# Antibody substitutions against an alphaproteobacterial tautomerase family protein

The target is a tautomerase family protein from Alphaproteobacteria.

Target sequence: MKRTKDCVFIQITLNAGRSVEQKKQFYAEVAGSLHRRLGVRMEDVFINLVEVPKENWSFGNGDAQYAAP

Starting antibody Fv, numbered sequentially along each chain: VH: QVQLPESGPRLVKPSETLSLTCSVSGESSGVYPYFWTWIRQHPGKGLEWIGNILSEGVKFYSPSLKTRLTISIDTSKNQFYLRLNSATAADTAVYYCARKIFEIISGFDFHFIMDVWGQGTTVTVSS VL: DIVMTQSPLSLPVTPGEPASISCRSSQSLSAGDDYSDVDWYLQKPGQSPQLLIYLSSNRFSGVPDRFSGSGSGTYFTLKISRVEAEDVGVYYCMQTQQLPYTFGQGTKVEIK

Computed backbone of the complex, before any changes:
């Protein structure tokens, strides 16, 4: 894998639960959209997907809003 | 409104290539923003996903058809295509094209849905 | 490939009554805690399929609220709270977790 000086590095944080094949299509969609809309070469789009279990979110007030029953 | 008429020969002889065109109309941006999909419906049976294309470098094919299958796109014509080599009677079906769109739910989950379908075209593989 | 098995295959209904269609997958379709990778389609007579429900329980835009989806793991249900004459056709579940996408055999809903 070769990166250029013009590479775009994207970190995306999402809930866990996506399959490998869904992720492959997601990466393709992101890279393809950047290419179409902004002219970024697809080989210059680098994606780091961070998956978070719902209990690892806090949306303010120190609460675990997804973890509540 | 987006429309996706399918076209191509309705009769294909065994061993020949099945070729179909999906024409995309009603959107100003052309075909690149979405995954464009082929699905078929066998006589008296259910639906089968064939494959989809985002761009010439980004295609996903059904493993069972992969060795005979080519999906391609021509953005200048707003068309995408299905070619299925070495046709057999098992390829007799109604063929649909569909648009697959990307959605984010609640900001933290993603999914793809097939939100617009063509009207379908019947292809018969027979001698 | 993930196998989707629908039940029943034929469902005669009376207008105004509820209807329920089930779909079972050969492996878990869980998509985190809240969703499953199952979409539901209706194919009305002479028409192409149209999306009703996505990610097990989300109604697609313009779909009446009499349609609802639920389920988790390997078992999923589409419910129509009060069937109308326009609801006749073949209902399909489809898994979206893995390629190839795979469909159930269909459930034909018709007025008895």

The structures here are computed, so every effect on binding is a prediction rather than a measurement.

## Heavy-chain Y32T

What does Y32T do in heavy-chain CDR-H1?

Predicted binding is improved, and this design becomes the incumbent. The tyrosine only grazes target Arg36, while the smaller threonine lies loosely against target Glu29, Ser33 and Arg36. Such faint contacts do not explain the gain.

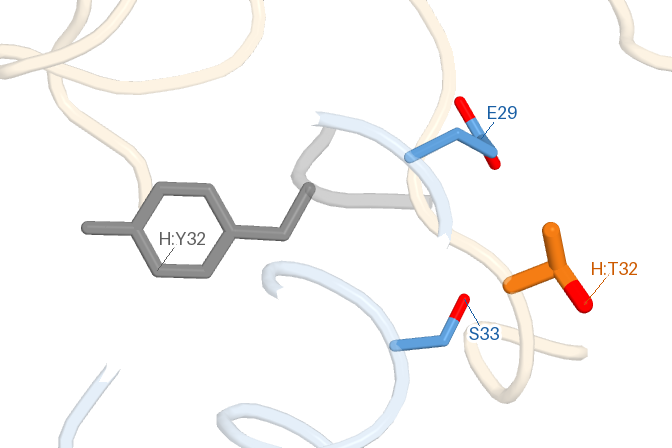
Heavy-chain Y32T near target Glu29 and Ser33, with the old side chain gray, the new one orange and target residues blue. In every panel, a dashed line is a polar contact in that particular model; the description keeps to bonds found in a majority of the models.

## Heavy-chain F112N and light-chain L99R

How do heavy-chain F112N in CDR-H3 and light-chain L99R in CDR-L3 fare together?

Predicted binding is much weaker, so the incumbent stays. The phenylalanine rests on target Gln25, Phe26 and Glu29, and the leucine skims target Glu21 and Gln25. With both replaced, the antibody cannot be placed reliably. Losing the ring's cover of this helix is a plausible cause, though the arginine may contribute.

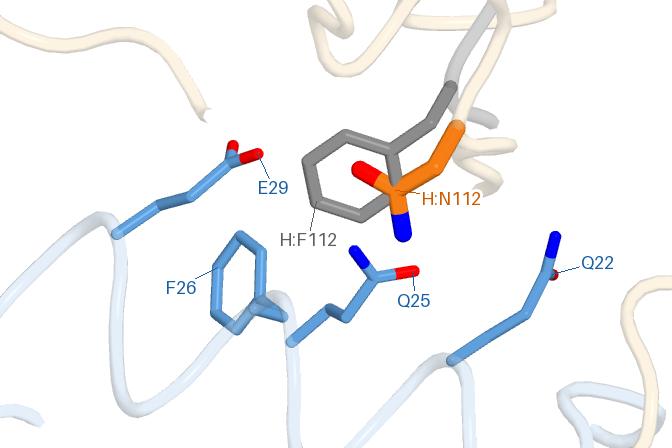
Heavy-chain F112N with target Gln22, Gln25, Phe26 and Glu29.

## Heavy-chain F108R

What happens with F108R in heavy-chain CDR-H3?

It is predicted to be highly damaging and is dropped. The phenylalanine forms a backbone-to-backbone hydrogen bond with target Asn15 and lies against target Trp57, Phe59 and Tyr66. The arginine variant yields no trustworthy binding arrangement, perhaps because this aromatic patch accommodates a charge poorly.

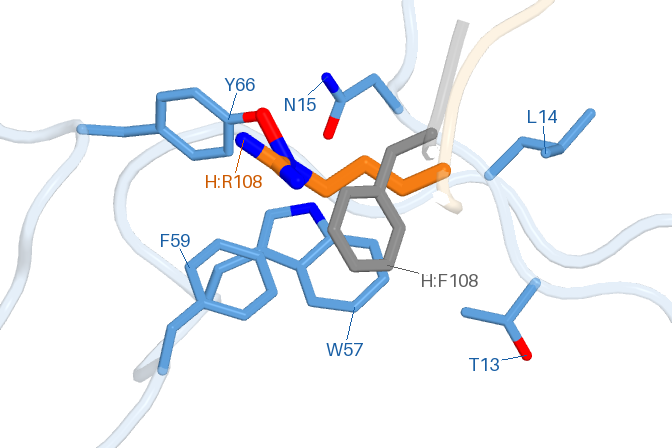
Heavy-chain F108R with target Asn15, Trp57, Phe59 and Tyr66.

## Heavy-chain F102L and light-chain L99F

What comes of pairing heavy-chain F102L in CDR-H3 with light-chain L99F?

Predicted affinity is higher, and both substitutions are carried forward. Heavy-chain Leu102 keeps the packing against target Phe26 and Glu29, so a ring seems unnecessary there. Light-chain Phe99 settles onto target Glu21 and Gln25, which leucine only brushes. The broader nonpolar surface may help, but the two effects cannot be separated.

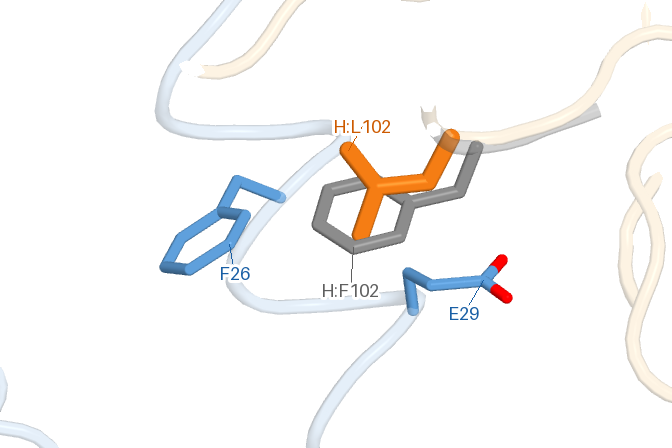
Heavy-chain F102L beside target Phe26 and Glu29.

## Heavy-chain I101R, G107P and F108G

How does CDR-H3 respond to heavy-chain I101R, G107P and F108G?

Predicted binding is stronger, making this the new incumbent. Position 101 has no lasting target contact either way. Gly108 gives up the aromatic packing but retains the backbone bond to target Asn15. Pro107, replacing a glycine that grazes target Leu14, meets target Phe59 and hydrogen-bonds through its backbone to Asn15 and Tyr66.

Elsewhere on the heavy chain, Val31 reaches target Arg37, Ser106 bonds to target Tyr66, and Asp109 forms a salt bridge with target Lys54. Light-chain Asp33 no longer sits near the like-charged target Glu55. Proline may stiffen the loop while glycine gives it room, although no substitution is isolated.

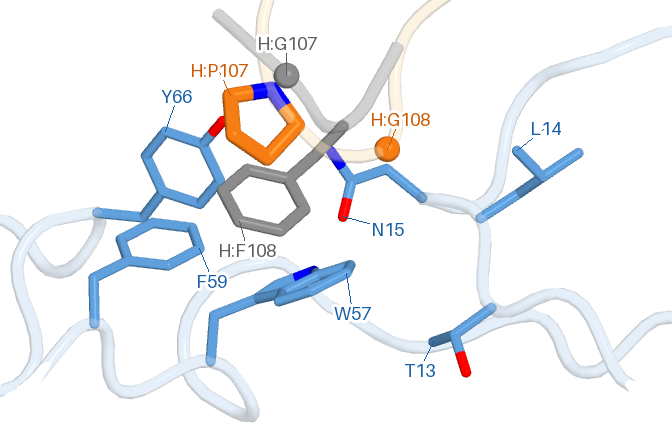
Heavy-chain G107P and F108G with target Asn15, Trp57, Phe59 and Tyr66.

## Heavy-chain P107R and light-chain L55K

What follows from heavy-chain P107R with light-chain L55K in CDR-L2?

Predicted binding is sharply reduced, and neither is kept. Heavy-chain Arg107 still reaches target Phe59 and Tyr66 but loses the bond to Asn15, and heavy-chain Asp109 lets go of target Asn15 and Lys54. Light-chain Lys55 puts a positive charge near target Arg18, which leucine merely skims. A looser loop, repulsion or both could be responsible.

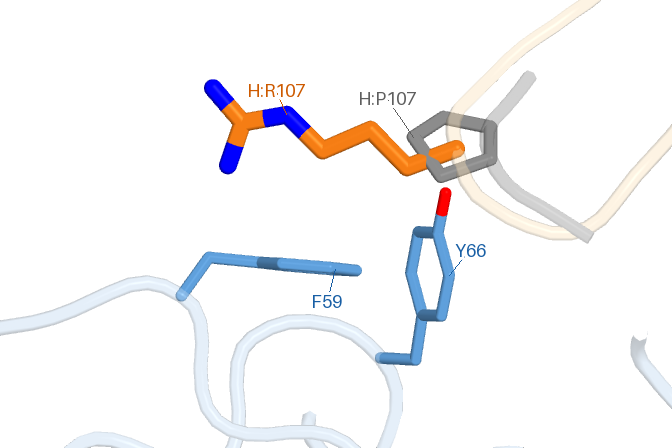
Heavy-chain P107R beside target Phe59 and Tyr66.

## Heavy-chain F60Y and light-chain Q98L

What is the effect of heavy-chain F60Y in CDR-H2 plus light-chain Q98L in CDR-L3?

Predicted affinity is lower, so the incumbent stands. Heavy-chain Phe60 covers target Lys24 and Gln25, whereas tyrosine holds only Gln25, perhaps because its hydroxyl shifts the ring. Light-chain position 98 hardly meets target Glu21 in either form. Heavy-chain Pro107 gains target Trp57 while heavy-chain Val31 loses target Arg37, so the cause remains uncertain.

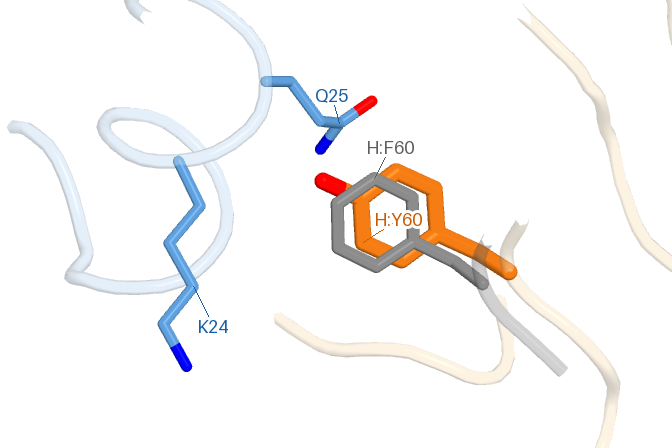
Heavy-chain F60Y beside target Lys24 and Gln25.

## Light-chain G32D

What does G32D bring to light-chain CDR-L1?

Predicted binding is essentially unchanged, and the incumbent keeps its glycine. That glycine brushes target Ala16 and Gly17, while aspartate forms a salt bridge with target Lys54. An exposed ion pair competes with water, which may be why it adds so little.

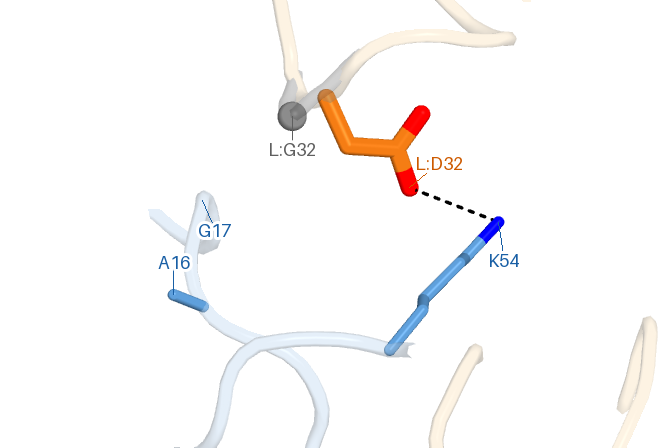
Light-chain G32D with target Ala16, Gly17 and Lys54.

## Heavy-chain G30W and S106R, light-chain D37Y

How do heavy-chain G30W in CDR-H1, heavy-chain S106R in CDR-H3 and light-chain D37Y in CDR-L1 work out?

The combination is predicted to be advantageous and becomes the incumbent. Light-chain Asp37 has a salt bridge with target Arg18 and a hydrogen bond to Gln22. Tyrosine instead bonds to target Arg18 and the backbone of Gly17 and Ser19, and packs against Ser19 and Gln22.

On the heavy chain, Trp30 turns a glancing contact with target Arg36 into a backbone hydrogen bond, and Arg106 lies against target Tyr66 where serine bonds to it. Ser55 and Glu56 in CDR-H2 gain hydrogen bonds to target Arg36 and His35, respectively. These broader contacts seem to outweigh the lost bonds from heavy-chain Pro107 to target Asn15 and heavy-chain Asp109 to target Lys54, though no single substitution can be credited.

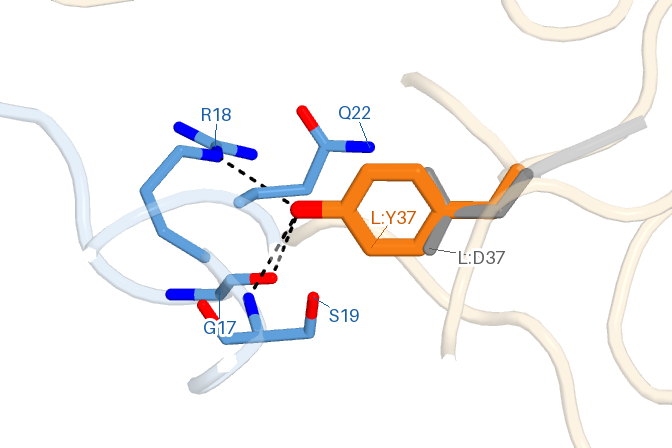
Light-chain D37Y with target Gly17, Arg18, Ser19 and Gln22.

## Heavy-chain F60N, G108E and F110Y

Where do heavy-chain F60N and the CDR-H3 substitutions G108E and F110Y lead?

Predicted binding is far weaker, and all are discarded. Asn60 loses target Lys24 and Gln25. Tyr110 keeps the phenylalanine's contacts with target Leu14, Arg18 and Phe26 but not Gln22. Glu108 presses against target Trp57, Phe59 and Tyr66, while neighboring Pro107 loses Phe59 and Tyr66. Lost packing and a charge among aromatic rings could each be costly.

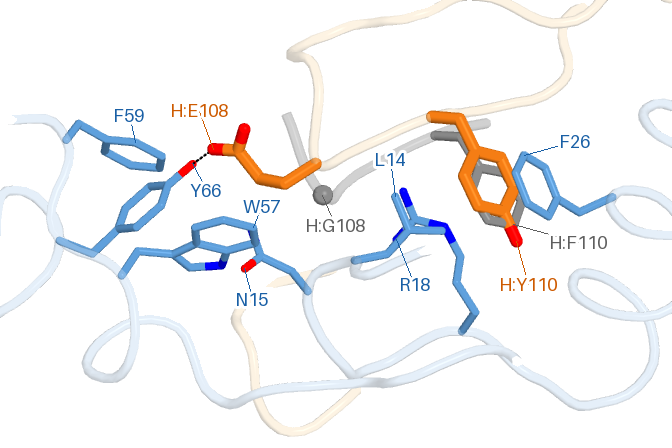
Heavy-chain G108E and F110Y with target Leu14, Arg18, Phe26, Trp57, Phe59 and Tyr66.

## Heavy-chain W30G, P33A and R106G

What results from heavy-chain W30G and P33A in CDR-H1, together with R106G?

Predicted affinity is much lower, leaving the incumbent in place. Gly30 loses the bond to target Arg36, Ala33 gives up proline's packing on target Glu29, Gly32 and Ser33, and Gly106 scarcely reaches target Tyr66. Heavy-chain Ser55 and Glu56 also lose their hydrogen bonds. Smaller, more flexible residues probably loosen the hold on this helix, despite some contacts gained by CDR-H3.

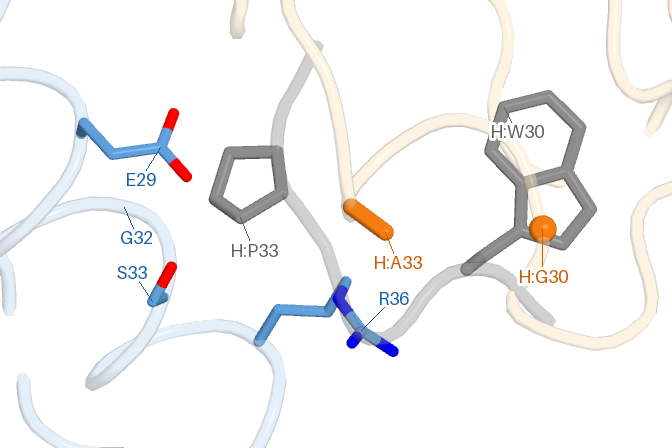
Heavy-chain W30G and P33A with target Glu29, Gly32, Ser33 and Arg36.

## Heavy-chain V31T and P33A, light-chain Q97L

How does P33A fare alongside heavy-chain V31T and light-chain Q97L in CDR-L3?

Predicted binding is reduced, and the design is set aside. Heavy-chain position 31 stays marginal, and light-chain Leu97 preserves the backbone bond to target Ser19. Heavy-chain Ala33 keeps target Gly32 and bonds to Ser33 through its backbone, but loses Glu29. Light-chain Ala31 and Tyr37 also lose bonds to target Arg18 and Ser19, respectively, so the missing proline may be only part of the explanation.

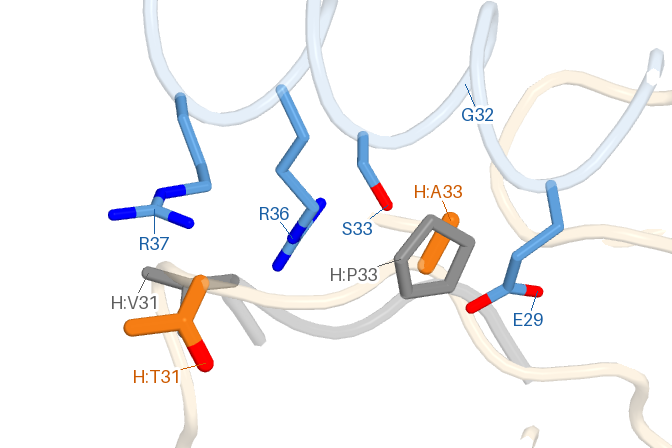
Heavy-chain V31T and P33A with target Glu29, Gly32, Ser33, Arg36 and Arg37.

## Heavy-chain F60Y and G108N

What does heavy-chain F60Y do when paired with G108N?

The pair is predicted to be strongly damaging and is not retained. Tyr60 again loses target Lys24. Asn108 keeps the backbone bond to target Asn15 and sets a polar amide against Trp57 and Phe59. The drop exceeds that of the earlier F60Y step, which suggests, without isolating it, a cost at position 108.

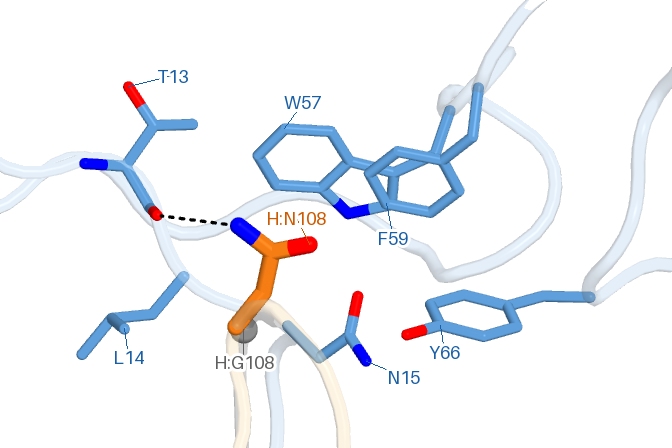
Heavy-chain G108N with target Asn15, Trp57 and Phe59.

## Heavy-chain G108L and light-chain Y101W

What happens when heavy-chain G108L joins light-chain Y101W in CDR-L3?

Predicted binding is greatly reduced, so the incumbent remains. Heavy-chain Leu108 adds packing against target Leu14, Trp57 and Phe59. Light-chain Trp101, lacking tyrosine's hydroxyl, loses the hydrogen bond to target Gln25, and light-chain Ala31 and Tyr37 lose bonds to target Arg18 and Ser19. Those losses may be responsible, or a side chain at heavy-chain 108 may fit poorly once proline precedes it.

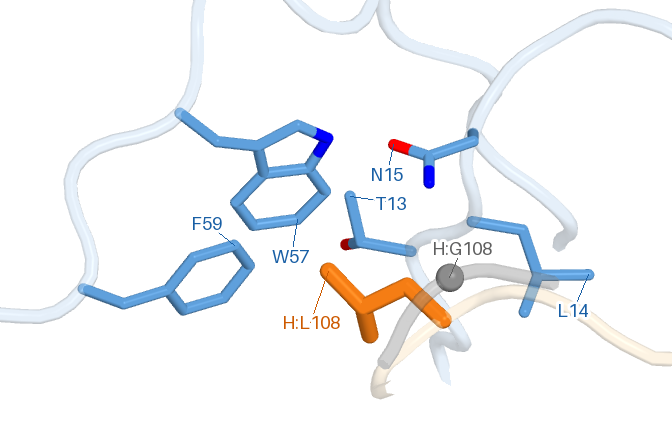
Heavy-chain G108L with target Leu14, Asn15, Trp57 and Phe59.

## Heavy-chain V58T and F110M

How do heavy-chain V58T in CDR-H2 and F110M affect the complex?

Predicted binding is considerably weaker, and both are left behind. Threonine meets target Ala28 just as valine does. Methionine retains target Leu14 and Phe26 but loses Arg18 and Gln22, suggesting that a flexible chain fills this site less well than a flat ring.

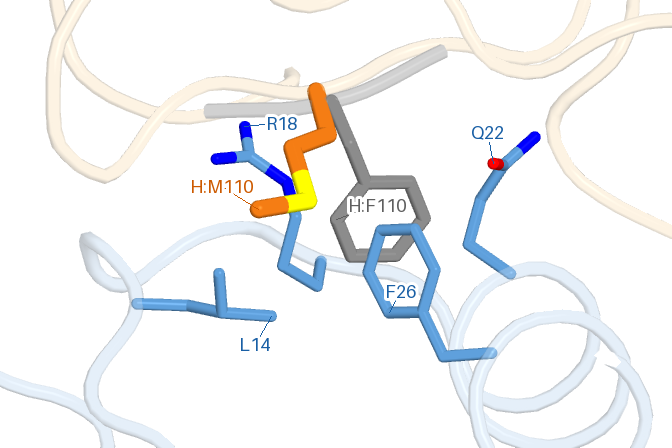
Heavy-chain F110M with target Leu14, Arg18, Gln22 and Phe26.

## Heavy-chain F110S

What does heavy-chain F110S do alone?

Predicted affinity is far lower, and phenylalanine stays. Serine hydrogen-bonds to target Arg18 but abandons the packing against Leu14, Arg18, Gln22 and Phe26. Heavy-chain Asp109 and light-chain Ala31 and Tyr37 also lose their bonds to Arg18. The ring probably both fills this site and holds the arginine in place for other partners.

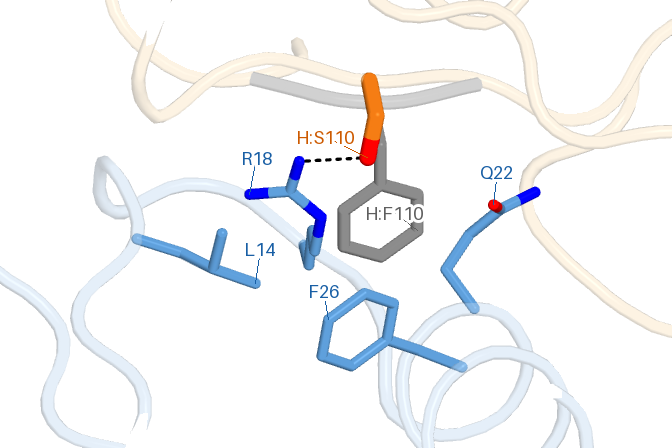
Heavy-chain F110S with target Leu14, Arg18, Gln22 and Phe26.

## The final design

The best design carries heavy-chain G30W, Y32T, I101R, F102L, S106R, G107P and F108G, with light-chain D37Y and L99F. Its interface is confidently modeled, and its predicted binding is far stronger than that of the starting antibody.

Final sequence: VH: QVQLPESGPRLVKPSETLSLTCSVSGESSWVTPYFWTWIRQHPGKGLEWIGNILSEGVKFYSPSLKTRLTISIDTSKNQFYLRLNSATAADTAVYYCARKRLEIIRPGDFHFIMDVWGQGTTVTVSS VL: DIVMTQSPLSLPVTPGEPASISCRSSQSLSAGDDYSYVDWYLQKPGQSPQLLIYLSSNRFSGVPDRFSGSGSGTYFTLKISRVEAEDVGVYYCMQTQQFPYTFGQGTKVEIK

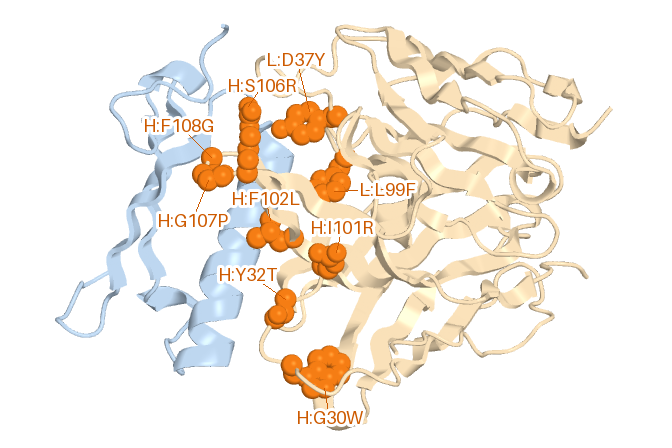
The whole final complex, with the target pale blue, the antibody pale orange and side chains that differ from the start as orange spheres.

## What does this target want from a binder?

The predictions favor nonpolar cover across target Leu14 and the helix from Glu21 to Glu29. Heavy-chain Phe110 has the clearest support, with heavy-chain Phe60, Leu102 and Phe112 and light-chain Phe99 packing along the helix. Further along, they favor heavy-chain Pro33 against the helix, with Trp30, Ser55 and Glu56 bonding to target His35 or Arg36.

Beside target Trp57, Phe59 and Tyr66, they favor heavy-chain Pro107 followed by Gly108, whose backbone pairs with target Asn15. Target Arg18 takes polar partners in heavy-chain Asp109 and light-chain Tyr37, and target Gln25 takes hydrogen bonds from heavy-chain Lys100 and light-chain Tyr101.

The predictions disfavor serine at heavy-chain 110 and arginine at 108. Less certainly, because the substitutions come in groups, they disfavor replacing heavy-chain Phe60, Phe112 or either interface proline, enlarging Gly108 after Pro107, and putting lysine at light-chain 55 near target Arg18. An extra salt bridge to target Lys54 offers no clear predicted gain.